The target is a DUF2945 domain-containing protein from Nocardia, possibly just one domain of it: MFDKLAVGDSVAWWADSHGRGVEAHDPKAVLRSGRVVSVHHHPTEPNRVVACLVECRAPAAGVYIATIRPDQGHQPTVLTRADDH

The starting design is an antibody Fv with a heavy chain (HC) and a light chain (LC): VH: QVQLVQSGAEVKKPGASVKVSCKASGYTDDIYTISWVRQAPGQGIEWMGWIIFDIGRTNYAQKVQGRVTMTTDRSTSTAYMDLRSLRSDDTAVYYCARAPLTGGDYVPYRGDMEVWGQGTTVTVSS VL: DVVMTQSPLSLPVTLGQPASISCRSSQSLLDSNGDTYLNWFQQRPGQSPRRLIYKLSNRDSGVPDRFSGSGSGTDFTLKISRVEAEDVGFYYCMQNLQPPFTFGGGTKVEIK

Predicted structure:
Amino acid sequence: MFDKLAVGDSVAWWADSHGRGVEAHDPKAVLRSGRVVSVHHHPTEPNRVVACLVECRAPAAGVYIATIRPDQGHQPTVLTRADDH
Amino acid sequence: QVQLVQSGAEVKKPGASVKVSCKASGYTDDIYTISWVRQAPGQGIEWMGWIIFDIGRTNYAQKVQGRVTMTTDRSTSTAYMDLRSLRSDDTAVYYCARAPLTGGDYVPYRGDMEVWGQGTTVTVSS
Amino acid sequence: DVVMTQSPLSLPVTLGQPASISCRSSQSLLDSNGDTYLNWFQQRPGQSPRRLIYKLSNRDSGVPDRFSGSGSGTDFTLKISRVEAEDVGFYYCMQNLQPPFTFGGGTKVEIK
């Protein structure tokens, strides 16, 4: 899933209050979403994504940046592809 | 081990500008912030702002807003702080500090200042 | 802005004795995620600051276990259980809950 993410994709994932990725049915799960603004690859495995920066909006806080990572348990779902617009 | 190496000391006149560089040595994955702080002679430490290295998003302290520009150059792993319209009370040692972006937060990023540069002395005198 | 107030300003200590530095914030540094965004830095003479403690009580890598941080939402303490000669210098608390990030005024630790 991470390896197919691209800048401009809209994504969603479930996280706890400390930002760790959790399953959707976890009692601590809160849904996060945003648009991918950068994708970072493993230095020796160029197709392996190790992190993405995601621009998010919150009603009170406004615009902010979140980091999603496989090693933090994030499991993003693509809502809209950048090239589908 | 990551080290931050800053540019050398600068002497400036009031009204001039200064641009301090902060180069990371060693491998990094560009997923971090650089904070800039300053320490006037015999004084405490004042935070000036941060920049998210990869995407160039900034947050400036209100006291220096309008006079400061922070930028990055990914090809050289270097961050820059440009302070304009210098006055004598800008005389200080300027430090860069970095912290990794750990992930998952939907609140504004919080820089921890984990690794510090050696400092750059800027003297503003007529 | 969150105001950080340190005491004492100067702390003469005897080698091998405990030392304690206080820091107060003008508002709670406890976030809704359960973390407290209070940090401690050491600045030895002629050097750049070095982080000792982050998120209230977590020691940074390589920081001796004689350093400990504790506190509540607005009152914080850095303790040195047994002062060594290398501990001379300035100590600063800092909040990073919200910009602008703000530092305490500093505490000078010196050997009697």

Binder residues are marked HC or LC and numbered sequentially along each chain. Unmarked residues are the target's. Every structure and outcome here is computed, with no affinity measured.

At the start, CDR-H1 lies against the target's H40 and P43. CDR-H2 covers V37, L53 and I65, hydrogen-bonds to S38 and H40, and forms a salt bridge with E55. CDR-H3 reaches R32, Y64 and T67, while CDR-L1 meets the loop bearing S17 and H18.

Trial 1. HC D30 in CDR-H1 grazes H40, and HC I55 in CDR-H2 rests on V37, L53 and I65. Is predicted binding tighter or looser after HC D30G and HC I55L?

Result: Looser, by prediction. The variant has no reliable pose. Leucine may fit the hydrophobic patch poorly, or glycine may loosen CDR-H1.

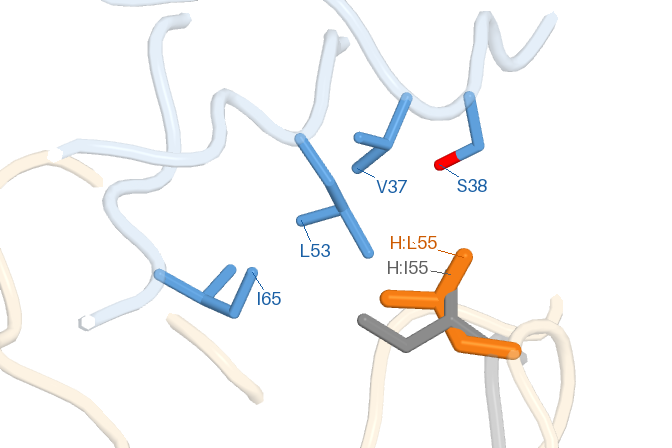
HC I55L beside V37, S38, L53 and I65, with the old side chain gray, the new one orange and target residues blue. Each close-up shows one of several predicted models, with close polar atoms joined by dashes; only those that persist from model to model count as bonds in the text.

Trial 2. HC D54 hydrogen-bonds to S38 and H40 and leans on H40 and L53, while HC V107 in CDR-H3 brushes I65. Does HC D54T with HC V107N at least match the best design so far?

Result: No, it is predicted to fall short. Its placement is uncertain. Threonine may not reproduce aspartate's hydrogen bonds, though either swap could be responsible.

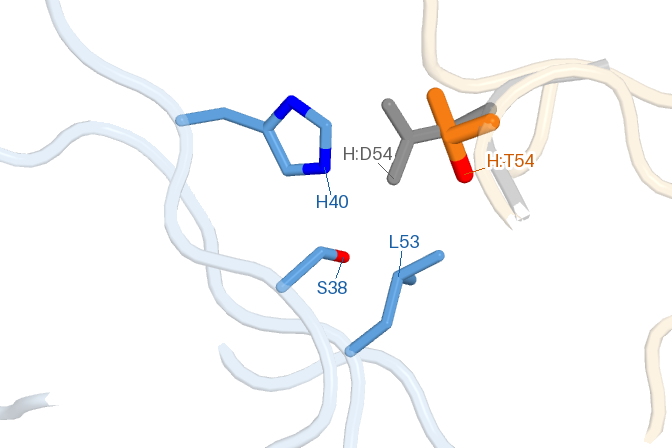
HC D54T with S38, H40 and L53.

Trial 3. HC G103 in CDR-H3 skims H18, G19, T67 and H74. LC N33 sits against S17 and H18, with a backbone hydrogen bond to H18. Is HC G103A with LC N33T predicted to bind less well than the best design so far?

Result: Yes, weaker binding is predicted. No convincing pose emerges. An added methyl or a branched threonine might crowd the H18 loop.

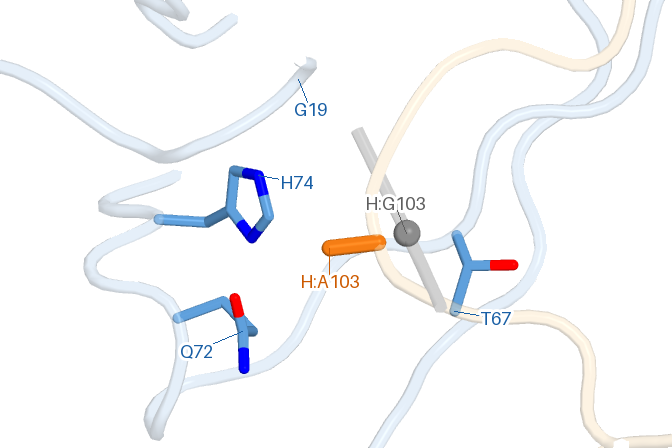
HC G103A with G19, T67, Q72 and H74.

Trial 4. In CDR-H3, HC T102 only brushes R69, and HC Y109 has no lasting target contact. Do HC T102D and HC Y109H undermine the best design so far?

Result: No, the variant keeps pace in the prediction, but is not adopted. The aspartate grazes T67 and the histidine finds no steady partner, so little seems gained or lost.

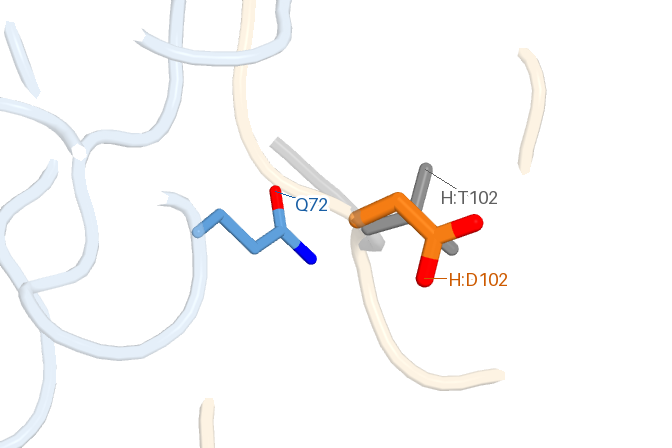
HC T102D with Q72.

Trial 5. HC G104 makes a backbone-to-backbone hydrogen bond with T67. How would HC G104L change engagement with the target?

Result: Predicted engagement is about unchanged. Leucine settles against R20, perhaps offsetting the loss of the T67 bond. The starting design stays.

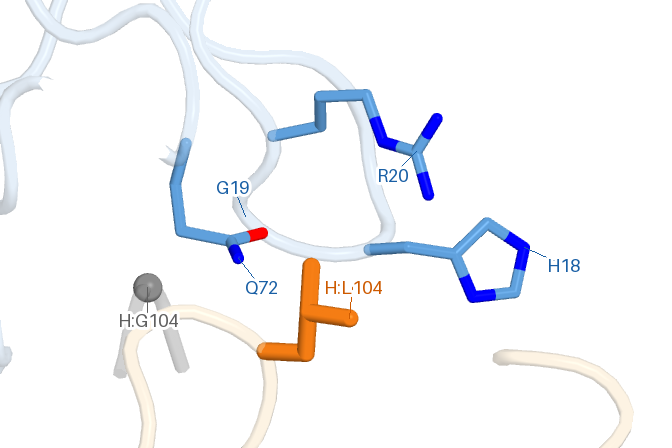
HC G104L with H18, G19, R20 and Q72, the old binder overlaid on the new pose.

Trial 6. HC D54 bonds to S38 and H40, and HC V107 lightly touches I65. Is the predicted hold tighter or looser after HC D54L and HC V107L?

Result: Much looser, by prediction, with no dependable pose. Leucine's side chain cannot hydrogen-bond, which suggests a cost at HC 54, but again HC 107 changes too.

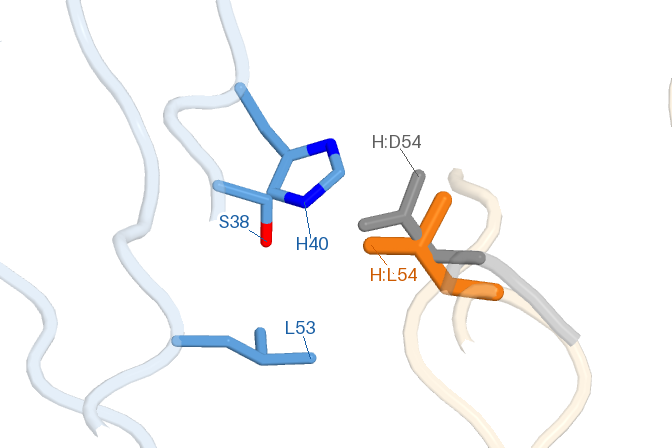
HC D54L with S38, H40 and L53.

Trial 7. HC I55 covers the strand residues V37, L53 and I65. Does HC I55V alone clear the bar set by the best design so far?

Result: No, predicted binding falls short, and the pose is unresolved. Valine keeps the branching but is one carbon shorter, so the patch probably needs isoleucine's reach as well as its shape.

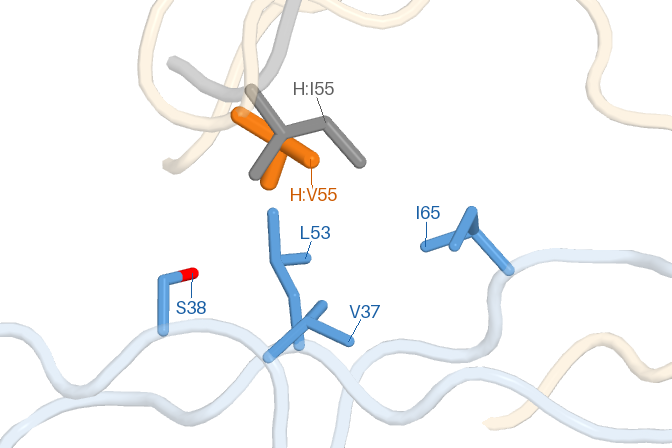
HC I55V with V37, S38, L53 and I65.

Trial 8. HC I31 in CDR-H1 lies against H40. Is HC I31P expected to bind less well?

Result: No, better binding is expected, and the swap is carried forward. Proline contacts A51 and L53 as well as H40. HC D30 gains a salt bridge with R69, HC D29 meets V50 and HC Y109 meets Y64, although HC D54 loses its S38 bond and LC N33 leaves S17. The rigid ring may hold CDR-H1 in a shape that suits these strands.

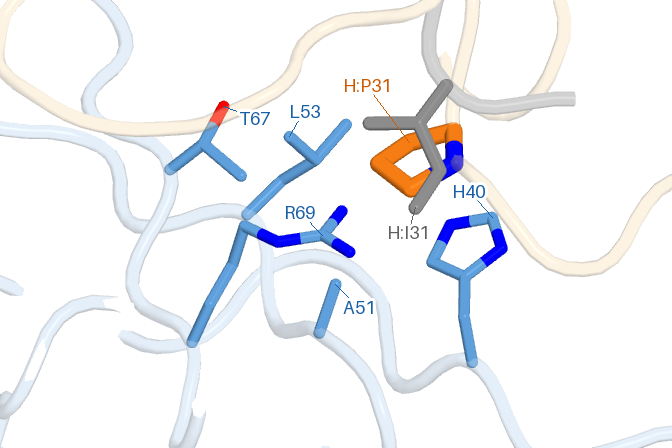
HC I31P with H40, A51, L53, T67 and R69.

Trial 9. HC I55 now rests on V37 and I65, and HC G104 still bonds to the T67 backbone. Do HC I55G and HC G104E undermine the best design so far?

Result: Yes, severely, in the prediction. No credible pose remains. Removing isoleucine's side chain is a likely cause, given the valine result, though the glutamate may contribute.

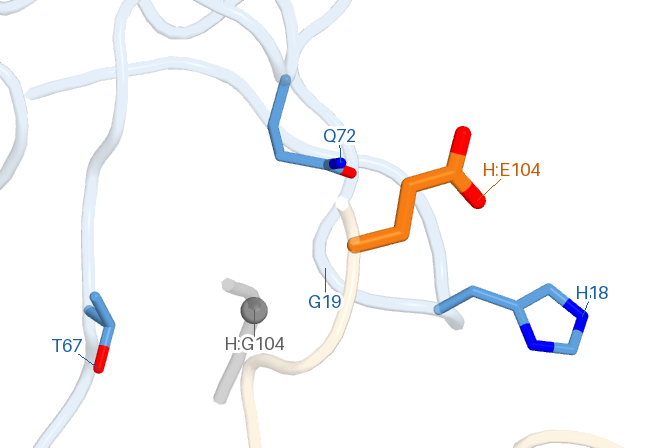
HC G104E with H18, G19, T67 and Q72, the variant overlaid on the earlier design's pose.

Trial 10. In CDR-H3, HC L101 nestles against L53 and T67, and HC Y109 against Y64 and I65. How would HC L101Y and HC Y109L change engagement?

Result: They weaken predicted engagement. The new tyrosine touches L53 and I65, hydrogen-bonds to the I65 backbone and makes a backbone bond to T67, but HC L109 holds no steady contact. Losing the aromatic packing on Y64 may outweigh those gains.

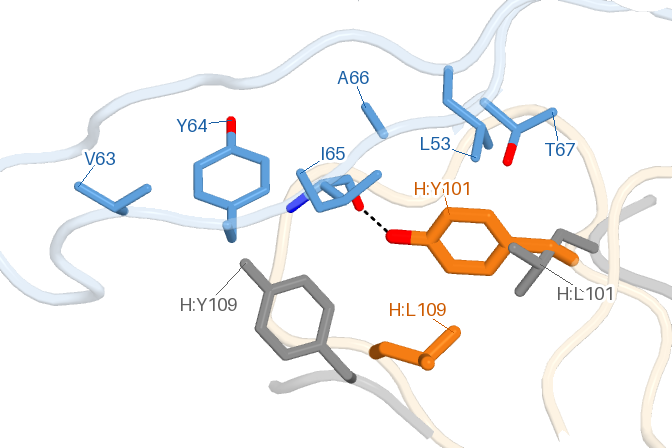
HC L101Y and HC Y109L with L53, V63, Y64, I65, A66 and T67.

Trial 11. HC V107 now leans on Y64. Is modelled binding tighter or looser after HC V107D?

Result: Tighter, by prediction, so this swap joins HC I31P. Aspartate lies against T67 and hydrogen-bonds to it, plausibly because a short carboxylate suits threonine's hydroxyl. HC Y27 gains a bond to H42 and HC I55 adds S38 and L53, while HC D29 leaves V50 and HC P31 leaves L53.

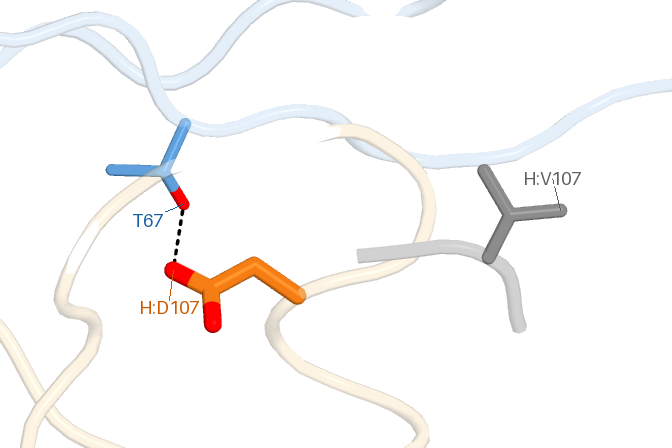
HC V107D with T67, the old binder overlaid on the new pose.

Trial 12. HC G103 grazes T67 and R69. HC Y106 contacts A61 and Y64 and pairs backbones with I65. Does HC G103Q with HC Y106F measure up to the best design so far?

Result: No, it is predicted to fall far short. Glutamine reaches Q72, and phenylalanine lies on R32 and Y64 without the I65 bond. Both trials that give HC 103 a side chain fare worse, hinting that the loop needs glycine, but neither tests it alone.

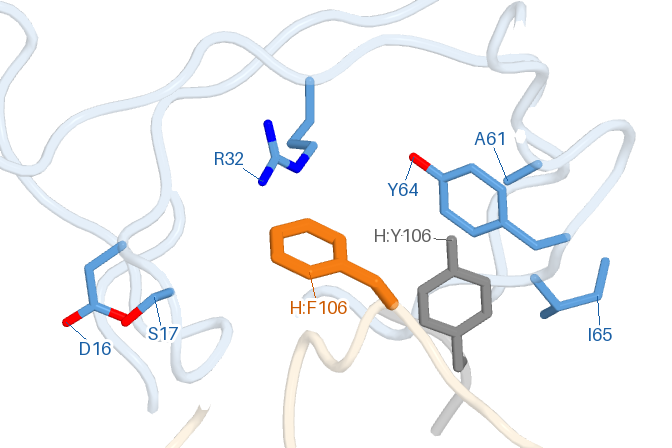
HC Y106F with D16, S17, R32, A61, Y64 and I65.

Trial 13. HC L101 sits on L53 and T67, with a backbone hydrogen bond to R69. Is HC L101I expected to bind less well than the best design so far?

Result: Yes, weaker binding is predicted. Isoleucine only skims those three residues. Branching next to the backbone probably keeps it from settling as leucine does.

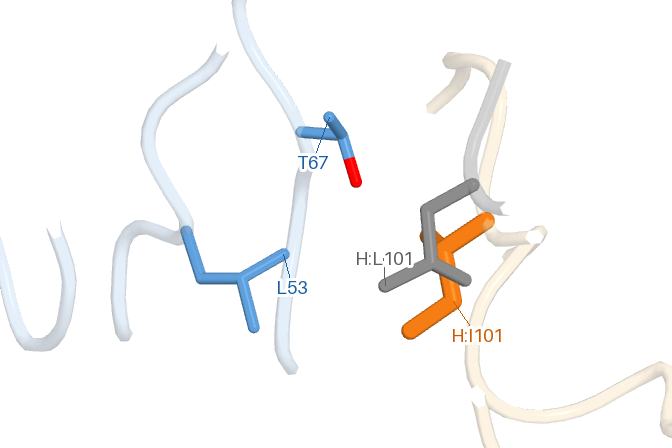
HC L101I with L53 and T67.

Trial 14. HC D29 touches P43, and HC Y106 holds A61, Y64 and the I65 backbone. Do HC D29R and HC Y106G undermine the best design so far?

Result: Yes, the predicted loss is large. Arginine reaches V50 but sits near the like-charged R48. HC G106 has no lasting contact, and the HC G104 bond to T67 disappears. Repulsion and lost aromatic packing could both matter.

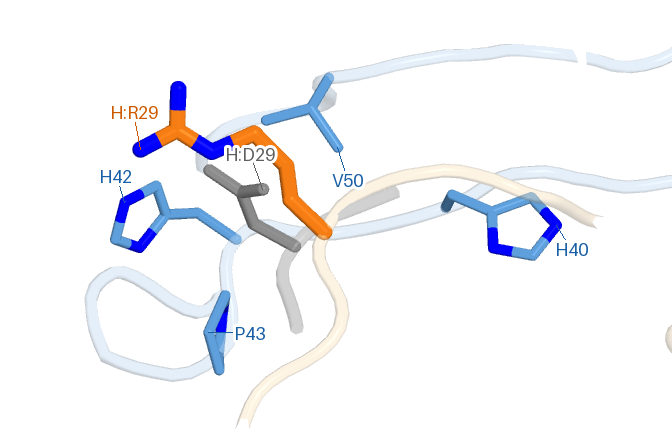
HC D29R with H40, H42, P43 and V50.

Trial 15. HC D107 presses against T67 and hydrogen-bonds to it. How would HC D107E change engagement?

Result: It weakens predicted engagement. Glutamate loses T67 and merely brushes I65. The charge is the same, so the extra length probably misplaces the carboxylate.

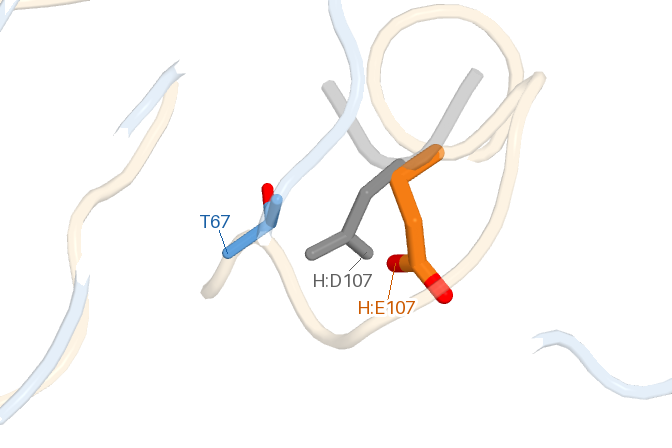
HC D107E with T67.

Trial 16. HC D29 rests on P43, and HC T102 grazes R69 and Q72. Is predicted binding tighter or looser after HC D29G and HC T102R?

Result: Tighter, by prediction, and both swaps are kept. Glycine skims H40, H41, P43 and V50, and arginine only brushes R69 and Q72. HC Y27 trades its H42 bond for one to the H41 backbone, HC P31 regains L53 and HC D54 packs against H40, while HC I55 leaves S38. Glycine may let CDR-H1 resettle, but the contacts do not show which swap helps.

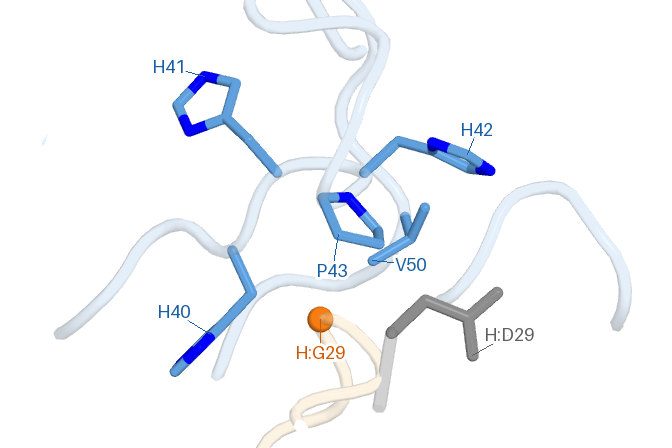
HC D29G with H40, H41, H42, P43 and V50.

Trial 17. LC N33 lies against S17 and H18, with a backbone bond to H18. Is LC N33D at least as good as the best design so far?

Result: Yes, it about matches it in the prediction, but is not adopted. The backbone bond survives and the packing is lost, perhaps offset by new bonds from HC Y106 and HC Y109 to the I65 backbone.

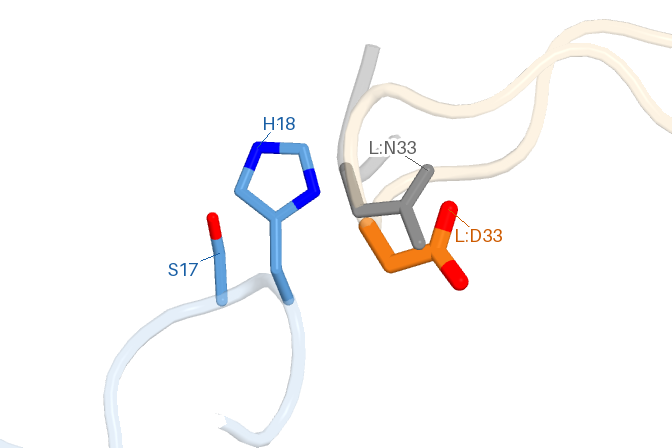
LC N33D with S17 and H18.

The best design overall comes from trial 16 and carries HC D29G, HC I31P, HC T102R and HC V107D. It has a confidently modelled interface and is predicted to bind far better than the start.

Its sequence is: VH: QVQLVQSGAEVKKPGASVKVSCKASGYTGDPYTISWVRQAPGQGIEWMGWIIFDIGRTNYAQKVQGRVTMTTDRSTSTAYMDLRSLRSDDTAVYYCARAPLRGGDYDPYRGDMEVWGQGTTVTVSS VL: DVVMTQSPLSLPVTLGQPASISCRSSQSLLDSNGDTYLNWFQQRPGQSPRRLIYKLSNRDSGVPDRFSGSGSGTDFTLKISRVEAEDVGFYYCMQNLQPPFTFGGGTKVEIK

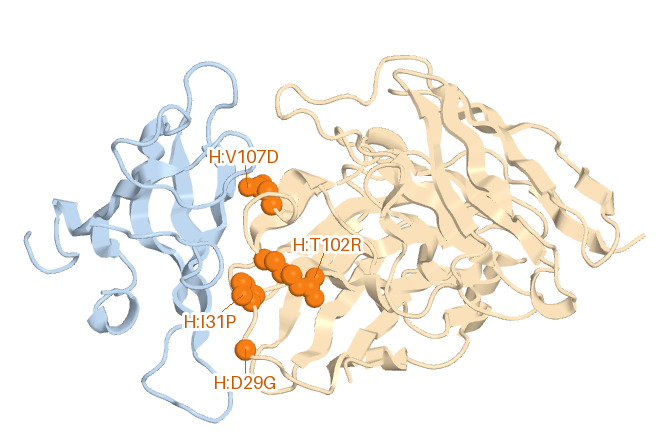
The final complex, with the target pale blue, the binder pale orange and the changed side chains as orange spheres.

What does this target want from a binder? The predictions favor closely fitted hydrophobic side chains on its strands: isoleucine at HC 55 over V37, L53 and I65, proline at HC 31 against H40, A51 and L53, and leucine at HC 101 on L53 and T67. HC I52 and HC P108 add cover on I65, and HC Y109 lies on Y64.

Around this core, the favored design pairs HC D30 with R69 and HC R57 with E55, bonds HC Y27 to the H41 backbone, and holds H18 through LC N33 and LC D35. Aspartate is preferred to valine or glutamate at HC 107, although its T67 bond is not evident in the final model.

The predictions disfavor shortening HC I55 or putting isoleucine at HC 101. With less certainty, since these swaps come in pairs, they also argue against replacing HC D54, HC G103 or HC Y106, or placing a positive charge at HC 29 near R48.